Engineer: A phenylalanine on a strand of the target, a 2OG-Fe(II) oxygenase from Rhodocyclales, stands out at this site, and a nanobody lies against it.

The target sequence is: MTNSYPAIQFGHARVIDSFIPATLHKQLTQFFSEPIWFYGWKSNSKKEHIPNGHWNVFFAGHMQGEGEDNCEAELLEQEFFAPINALWQQLKAGPLAGHEPVRVYANAHTYGTDGYVHTDSEQRNYYSTVCYLHPEWKADWAGETVFFNAERSDVMQAVFPRPGRIVSFHGAVPHAARAPSRDCPALRICLVFKTRLPA

The starting nanobody is: QVKLEESGGGLVQAGGSLRLSCAASGSISSNYVMGWFRQAPGKEREFVADIKLFTDYTYYADSVKGRFTIYRDNYKNTVYLQMNSLKPEDTAVYYCNAVSFPDEEHYWGQGTQVTVSS

A model of the two together, with the target as the first chain:
């Protein structure tokens, strides 16, 4: 099968719409309506920042040592996470062909819970893919994912969190999840696949 | 703040068994992973096993698979490491670890000595 998706360019987030099949998309939004969320610490660990937590849940991945990387097997073995594994299999067959998953988790944001501008990895072969899984999103609710230049001095790209949209980028690209506006009655839900592309 | 207290270490003959315990107190919750690392003299600290508190999913280093079992008490914040078929190579200080995801803040116990004699 020929990979018809453009390569993920450094400094540019790749945006794909209409990727998730309708049945799977519904299963995913229903899954994230369950009481699975934990209130976490801030996403940036700098001491001078006031803790600005958000909701999260960790599905799969192992961070210890150089040894085993078991994320895909872990995800597959957990039947409760079946819709998430199904999405991963479709990503792996297409826009993330050749990638290996390292961590799979989700974040939820409300008004006032946006994080600071950060990078996900300094390693060039590490990528992040964000899937927006809230059932609906309106323009006045804000909540764009914003990507910055290397100096963090200007916005290079803003991505509207359209339900079902898939966004992939190099881990070294500075970015932030902007909080929903105070008018937003819903959770801003991001399912995240951290991946690497082996040399 | 999370505090971890290990117990159960000691001296055992090769082929024997020990059970380590790690009691967690403080702000621990189901978004944590708890587990064990070990460090032998002159060697780097190495991963042994862990358990995700949300799912009870376990992961083991290759060197201990089939011999060690990690589990927890659902009613206590206590994680156990059952160590069977112990070898002299398992001699080390064993450290309990807790880490919150995705924040990756690590907490460590004081360590407990395991010595396996031939």
């Amino acid at each position: 099968m020929t990979n018809s998706y453009p390569a993920i360019q450094f400094g540019h987030a790749r945006v794909i719409d209409s990727f998730i099949p309708a049945t799977l998309h519904k299963q995913l939004t229903q899954f994230f309506s369950e009481p699975i969320w934990f209130y976490g610490w801030k996403s940036n660990s700098k001491k001078e920042h006031i803790p600005n937590g958000h909701w999260n849940v960790f599905f799969a991945g192992h961070m210890q040592g150089e040894g085993e990387d078991n994320c895909e097997a872990e995800l597959l073995e957990q039947e409760f996470f079946a819709p998430i594994n199904a999405l991963w299999q479709q990503l792996k067959a297409g826009p993330l062909a050749g990638h290996e998953p390292v961590r799979v988790y989700a974040n939820a944001h409300t008004y006032g819970t946006d994080g600071y501008v950060h990078t996900d990895s300094e390693q060039r072969n590490y990528y992040s893919t964000v899937c927006y899984l809230h059932p609906e999103w309106k323009a006045d609710w804000a909540g764009e994912t914003v990507f910055f230049n290397a100096e963090r001095s200007d916005v290079m790209q803003a991505v509207f969190p359209r339900p079902g949209r898939i966004v992939s980028f190099h881990g070294a690209v500075p970015h932030a999840a902007r909080a929903p506006s105070r008018d937003c009655p819903a959770l801003r839900i991001c399912l995240v696949f951290k991946t690497r592309l082996p040399a | 703040q999370v505090k971890l207290e290990e117990s159960g270490g000691g001296l055992v003959q090769a082929g024997g068994s020990l059970r380590l315990s790690c009691a967690a107190s403080g702000s621990i919750s189901s978004n944590y992973v708890m587990g064990w690392f070990r460090q032998a003299p002159g060697k780097e600290r190495e991963f042994v096993a862990d358990i995700k508190l949300f799912t009870d999913y376990t992961y083991y280093a290759d060197s201990v698979k089939g011999r060690f079992t990690i589990y927890r008490d659902n009613y206590k914040n206590t994680v156990y490491l059952q160590m069977n078929s112990l070898k002299p190579e398992d001699t080390a200080v064993y450290y309990c670890n807790a880490v919150s995801f995705p924040d990756e803040e690590h907490y460590w116990g004081q360590g407990t000595q395991v010595t396996v004699s031939s």

Analyst: That residue is the target's Phe38, counting sequentially along each chain rather than by an antibody scheme. All structures and binding effects here are computed predictions, not laboratory measurements. Each swap goes into the template, the best design so far.

Engineer: Is the Y57F variant, in CDR2, expected to bind less well than the template?

Analyst: Yes, weaker binding is predicted. The binder's Tyr57 hydrogen-bonds to the target's Asn70 and rests against Glu74. Phenylalanine reaches the target's Glu74, Glu77 and Gln78 but loses that bond, suggesting the hydroxyl suits this polar patch.

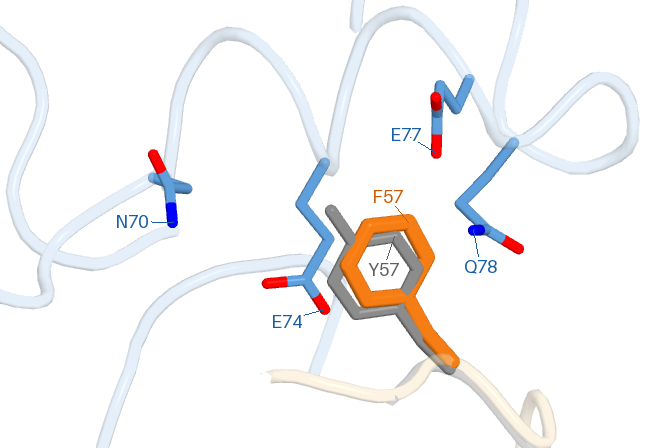
Y57F near the target's Asn70, Glu74, Glu77 and Gln78, with the old side chain gray, the new one orange and target residues blue. Throughout, dashed lines are the polar contacts of just the one model drawn; the text counts only contacts that most of the models share.

Engineer: Is F54L, also in CDR2, likely to make the binder stickier?

Analyst: No, predicted binding is about the same. The binder's Phe54 nestles among the target's Phe38, Val57 and Phe81. Leucine keeps only Phe38, yet apparently offers enough hydrophobic surface. The template keeps phenylalanine.

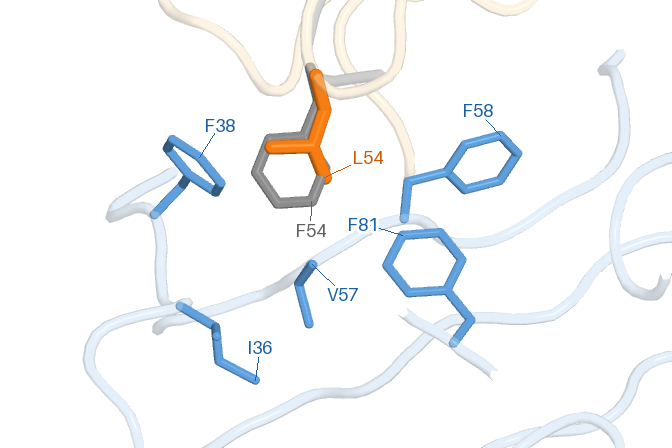
F54L beside the target's Phe38, Val57 and Phe81.

Engineer: Is the S30G variant, in CDR1, predicted to be the better binder?

Analyst: Yes, predicted better, and it becomes the template. The binder's Ser30 leans on the target's Phe38, whereas glycine only grazes it. The contacts don't explain the gain, though glycine may let the loop bend more comfortably.

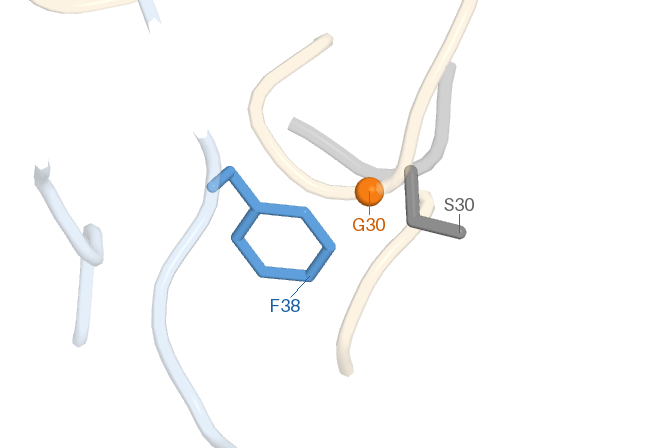
S30G next to the target's Phe38.

Engineer: If the binder carried Y57R, would its predicted binding get stronger?

Analyst: No, it is predicted to weaken sharply. In this template Tyr57 simply lies against the target's Glu74. Arginine keeps that contact and adds salt bridges to Glu74 and Glu77, so the contacts leave the drop unexplained. Perhaps exposed charge pairs cannot replace a rigid ring bearing a hydroxyl.

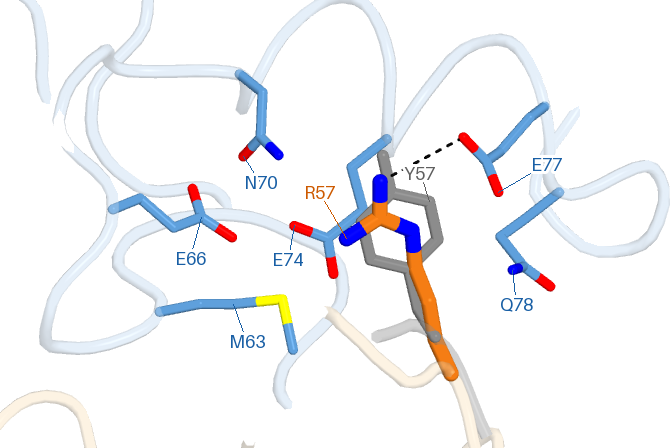
Y57R among the target's Asn70, Glu74, Glu77 and Gln78.

Engineer: Is the F54D variant expected to bind less well?

Analyst: Yes, far weaker binding is expected. Phe54 sits among the target's Phe38, Val57 and Phe81, but with aspartate the binder finds no reliable placement. Burying a charge in that oily patch is probably too costly.

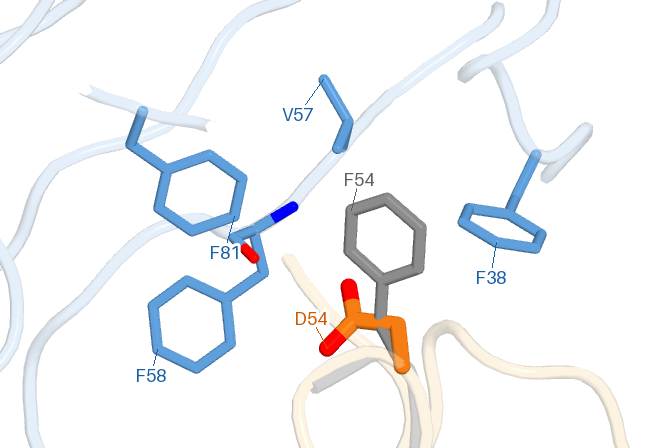
F54D laid onto the earlier design's pose, by the target's Phe38, Val57 and Phe81.

Engineer: Is N31Q, in CDR1, likely to make the binder stickier?

Analyst: No, binding is expected to stay about the same. Both amides touch the target's Phe38 and hydrogen-bond to its Asn56, so the extra length seems tolerated. Asn31 stays in the template.

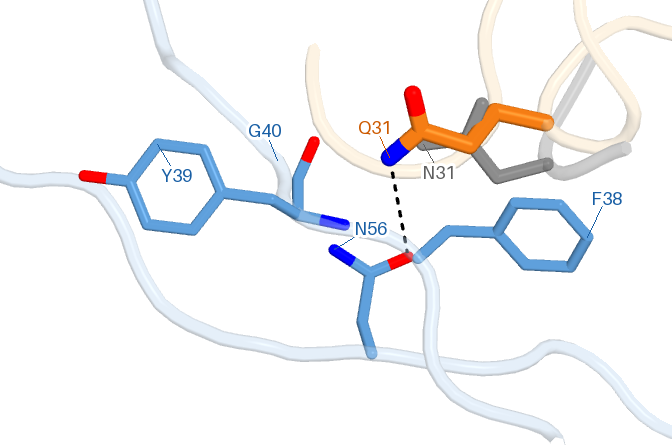
N31Q with the target's Phe38 and Asn56.

Engineer: Is the F101K variant, in CDR3, predicted to be the better binder?

Analyst: Yes, predicted better, so it is the new template. Phe101 contacts the target's Phe58 and Met63; lysine lies along Phe58 and His62, presumably using its hydrocarbon stem. The pose shifts, bringing the binder's Asn31, Val33 and Phe47 against the target's Phe58, Met63 and Gly65, respectively, while the binder's Asp50 and Lys52 give up hydrogen bonds to His62 and Gly61. The benefit may come from this reseating, since no salt bridge appears for Lys101.

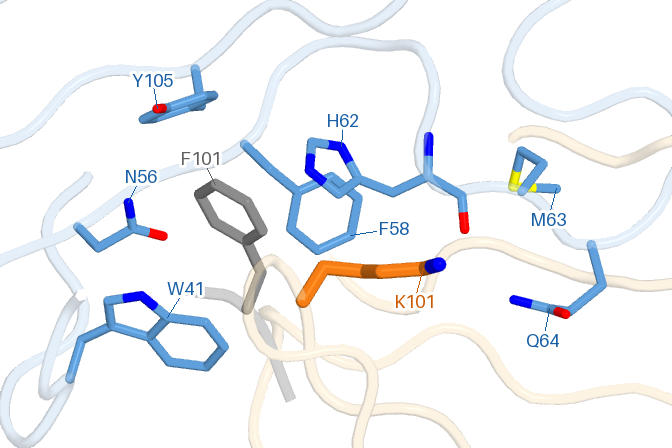
F101K near the target's Phe58, His62 and Met63.

Engineer: If the binder carried S100T, next door, would its predicted binding get stronger?

Analyst: No, it is expected to weaken. Ser100 rests against the target's Trp41, while threonine merely brushes Trp41 and Met63. The binder moves, recovering older contacts with the target's His62 and Gly61 but losing those of its Asn31 with Phe58 and its Asp50 with Met63 and Gln64. The added methyl may disturb the newer seating.

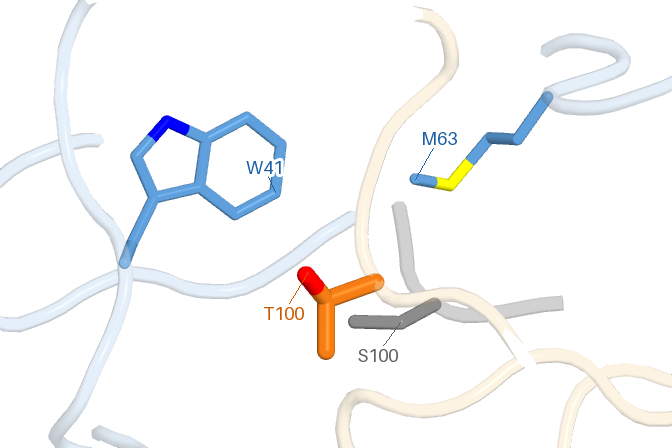
S100T beside the target's Trp41 and Met63.

Engineer: Is the S29N variant, in CDR1, expected to bind less well?

Analyst: No, better binding is predicted, and the template takes this swap. Ser29 hardly reaches the target's Phe38, whereas asparagine settles against the ring. That fit plausibly outweighs the contact lost between the binder's Ser100 and the target's Trp41.

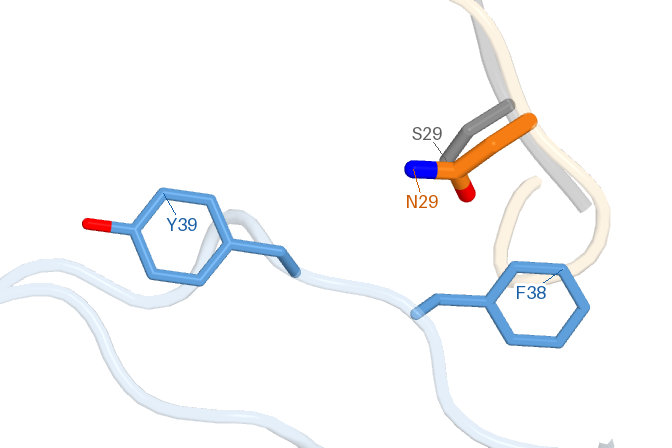
S29N by the target's Phe38 and Tyr39.

Engineer: Is N29Q likely to make the binder stickier?

Analyst: No, it is predicted to be much less sticky. Glutamine trades asparagine's contact with the target's Phe38 for a hydrogen bond to the backbone of Tyr39. The pose changes, and the binder's Asn31 loses the target's Phe58. This position seems to need an amide of just the right reach.

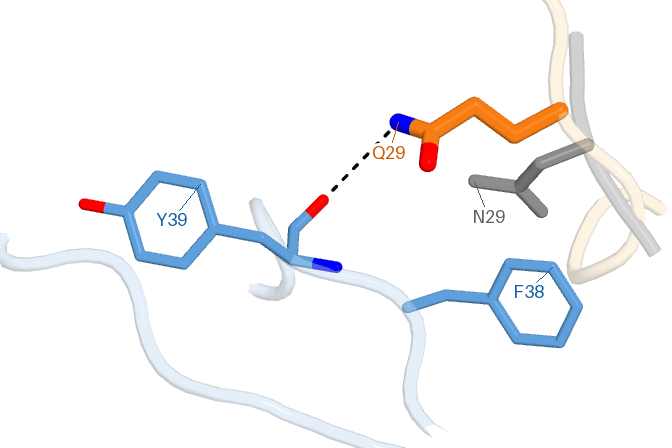
N29Q by the target's Phe38 and Tyr39.

Engineer: Is the F54I variant predicted to be the better binder?

Analyst: No, predicted worse. Phe54 now touches the target's Ile36, Phe38, Val57, Phe80 and Phe81, and isoleucine retains only Phe38 and Phe81. Leucine was tolerated in an earlier template, so either isoleucine's branching near the backbone fits poorly or the ring matters more in this pose.

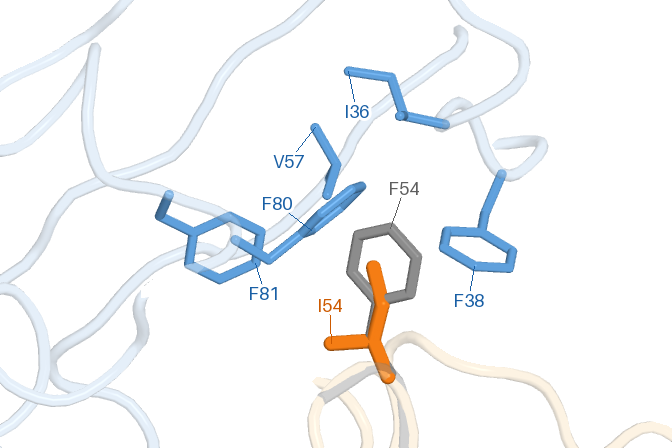
F54I amid the target's Ile36, Phe38, Val57, Phe80 and Phe81.

Engineer: If the binder carried T55E, in CDR2, would its predicted binding get stronger?

Analyst: No, it is predicted to weaken greatly. Thr55 hydrogen-bonds to the target's Gln78 and fits against Gln78 and Phe81. Glutamate touches only Phe80, and the binder's Lys52 also loses Gln78. A long, charged side chain seems unable to fill threonine's compact niche.

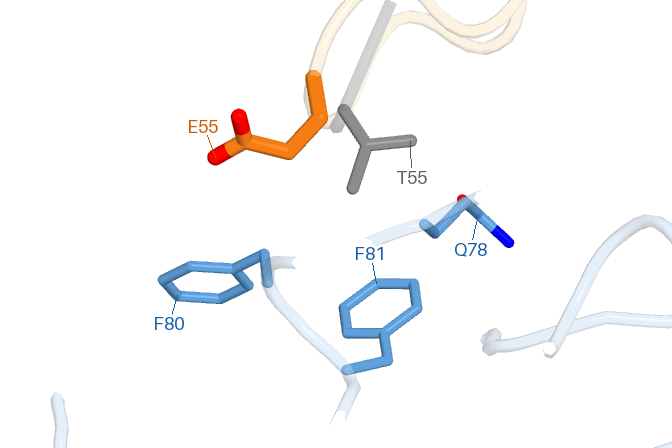
T55E near the target's Gln78, Phe80 and Phe81.

Engineer: Is the P102I variant, in CDR3, expected to bind less well?

Analyst: Yes, much weaker binding is predicted. Pro102 sits against the target's His62, while isoleucine makes no lasting contact. The binder shifts, and its Asn31, Val33 and Phe47 lose the target's Phe58, Met63 and Gly65. Proline's rigidity may hold the loop in shape.

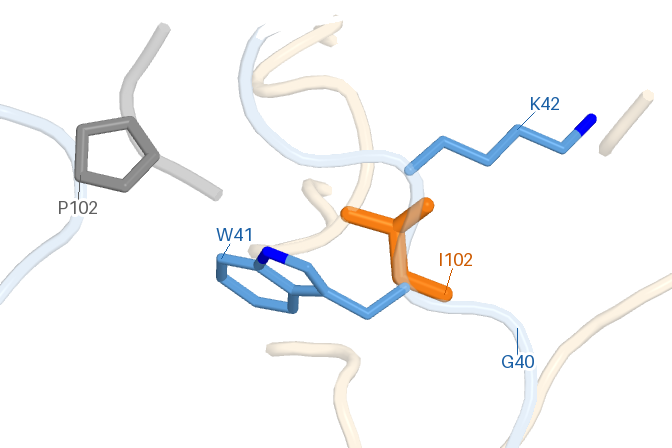
P102I with the old binder laid onto the new pose, near the target's Gly40, Trp41 and Lys42.

Engineer: Is K52R, in CDR2, likely to make the binder stickier?

Analyst: No, it is expected to be far less sticky. Lys52 forms a salt bridge with the target's Glu74, hydrogen-bonds to Gln78 and the Phe59 backbone, and touches Met63. Arginine instead lies against Phe58, Phe59 and Phe81, bonding to the Phe58 and Phe59 backbones but abandoning Glu74 and Gln78. The charge is the same, so its broader tip is probably the problem.

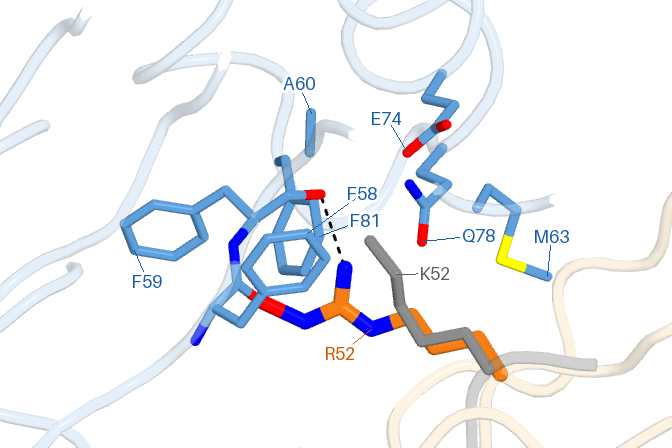
K52R among the target's Phe58, Phe59, Glu74, Gln78 and Phe81.

Engineer: Is the T55Q variant predicted to be the better binder?

Analyst: No, predicted far worse. Glutamine gives up threonine's hold on the target's Gln78 and Phe81 for contact with Phe80, and the pose shifts. Since neutral glutamine fares like glutamate, length looks a likelier cause than charge.

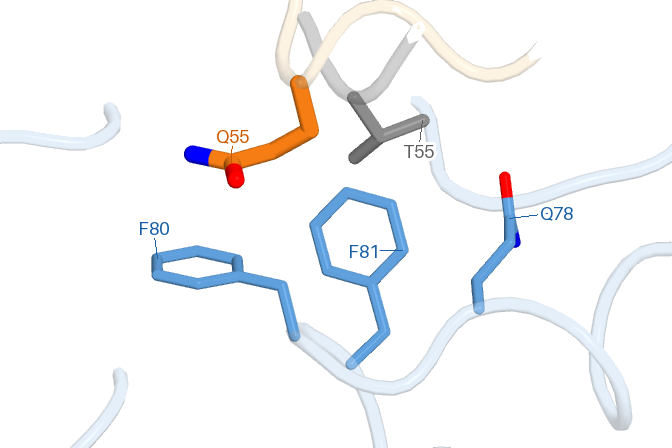
T55Q near the target's Gln78, Phe80 and Phe81.

Engineer: If the binder carried D50G, in CDR2, would its predicted binding get stronger?

Analyst: No, a steep drop is expected. Asp50 touches the target's Met63 and hydrogen-bonds to the backbone of Gln64 and Gly65. Glycine keeps none of this, and as the binder moves, its Lys52 and Tyr57 lose Met63 too. The carboxylate appears to anchor that target loop.

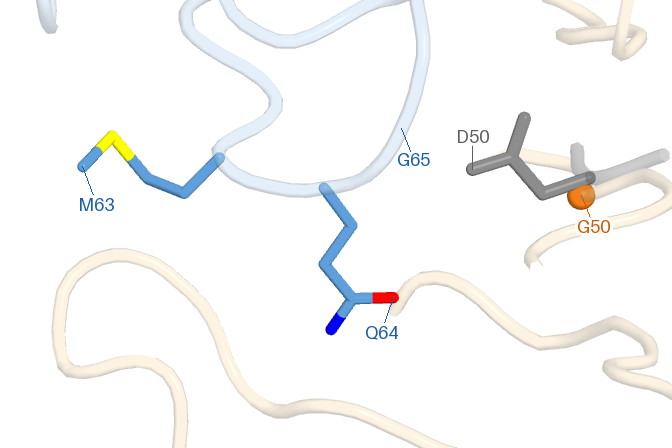
D50G beside the target's Met63, Gln64 and Gly65.

Engineer: Is the S100D variant expected to bind less well?

Analyst: Yes, far weaker binding is predicted. Ser100 now only skims the target's Phe58 and His62, and aspartate finds no stable partner. The binder's Lys101 loses the target's Trp41, and its Asp50 loses the bond to Gly65. Together with the threonine result, this suggests little room beyond serine, with charge perhaps an added burden.

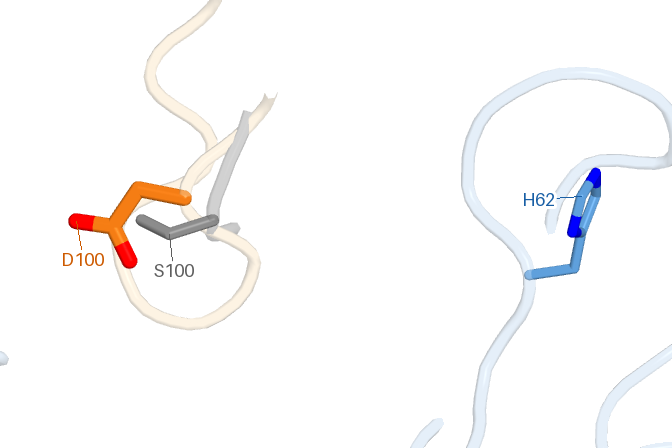
S100D near the target's His62.

Engineer: Which design comes out best overall?

Analyst: The one carrying S30G, F101K and S29N. It is predicted to bind far better than the start, with a confidently modelled interface.

Its sequence is: QVKLEESGGGLVQAGGSLRLSCAASGSINGNYVMGWFRQAPGKEREFVADIKLFTDYTYYADSVKGRFTIYRDNYKNTVYLQMNSLKPEDTAVYYCNAVSKPDEEHYWGQGTQVTVSS

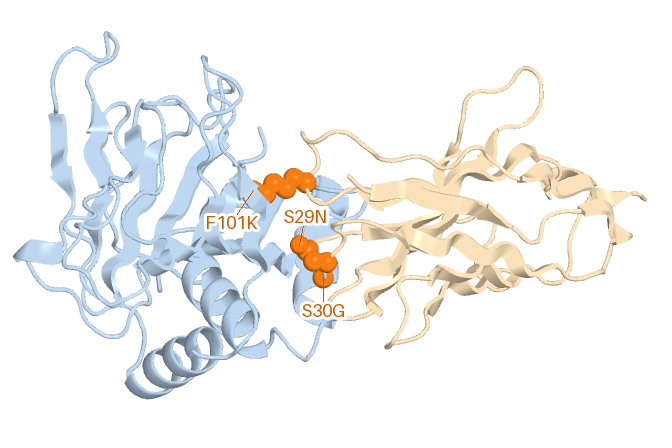
The final complex, with the target pale blue, the binder pale orange and side chains that differ from the start as orange spheres.

Engineer: What does this target want from a binder?

Analyst: The predictions favor a large hydrophobic side chain at binder position 54, with phenylalanine covering the target's patch around Phe38 and Phe81. Beside that patch they favor asparagine at binder position 29, glycine at 30 and an amide at 31.

The polar contacts appear to need exact geometry: the binder's Asp50 for the backbone of the target's Gln64 and Gly65, its Lys52 for Glu74 and Gln78, its Thr55 for Gln78, and its Tyr57 for Asn70 and Glu77. In CDR3, the predictions favor a small Ser100, Lys101 along the target's Trp41, Phe58 and His62, and a rigid Pro102.

They argue against aspartate at binder positions 54 and 100, arginine at 52 and 57, removing the side chain at 50, and going longer than asparagine at 29 or threonine at 55. Even an added salt bridge or hydrogen bond can accompany weaker predicted binding, so the whole interface has to fit together.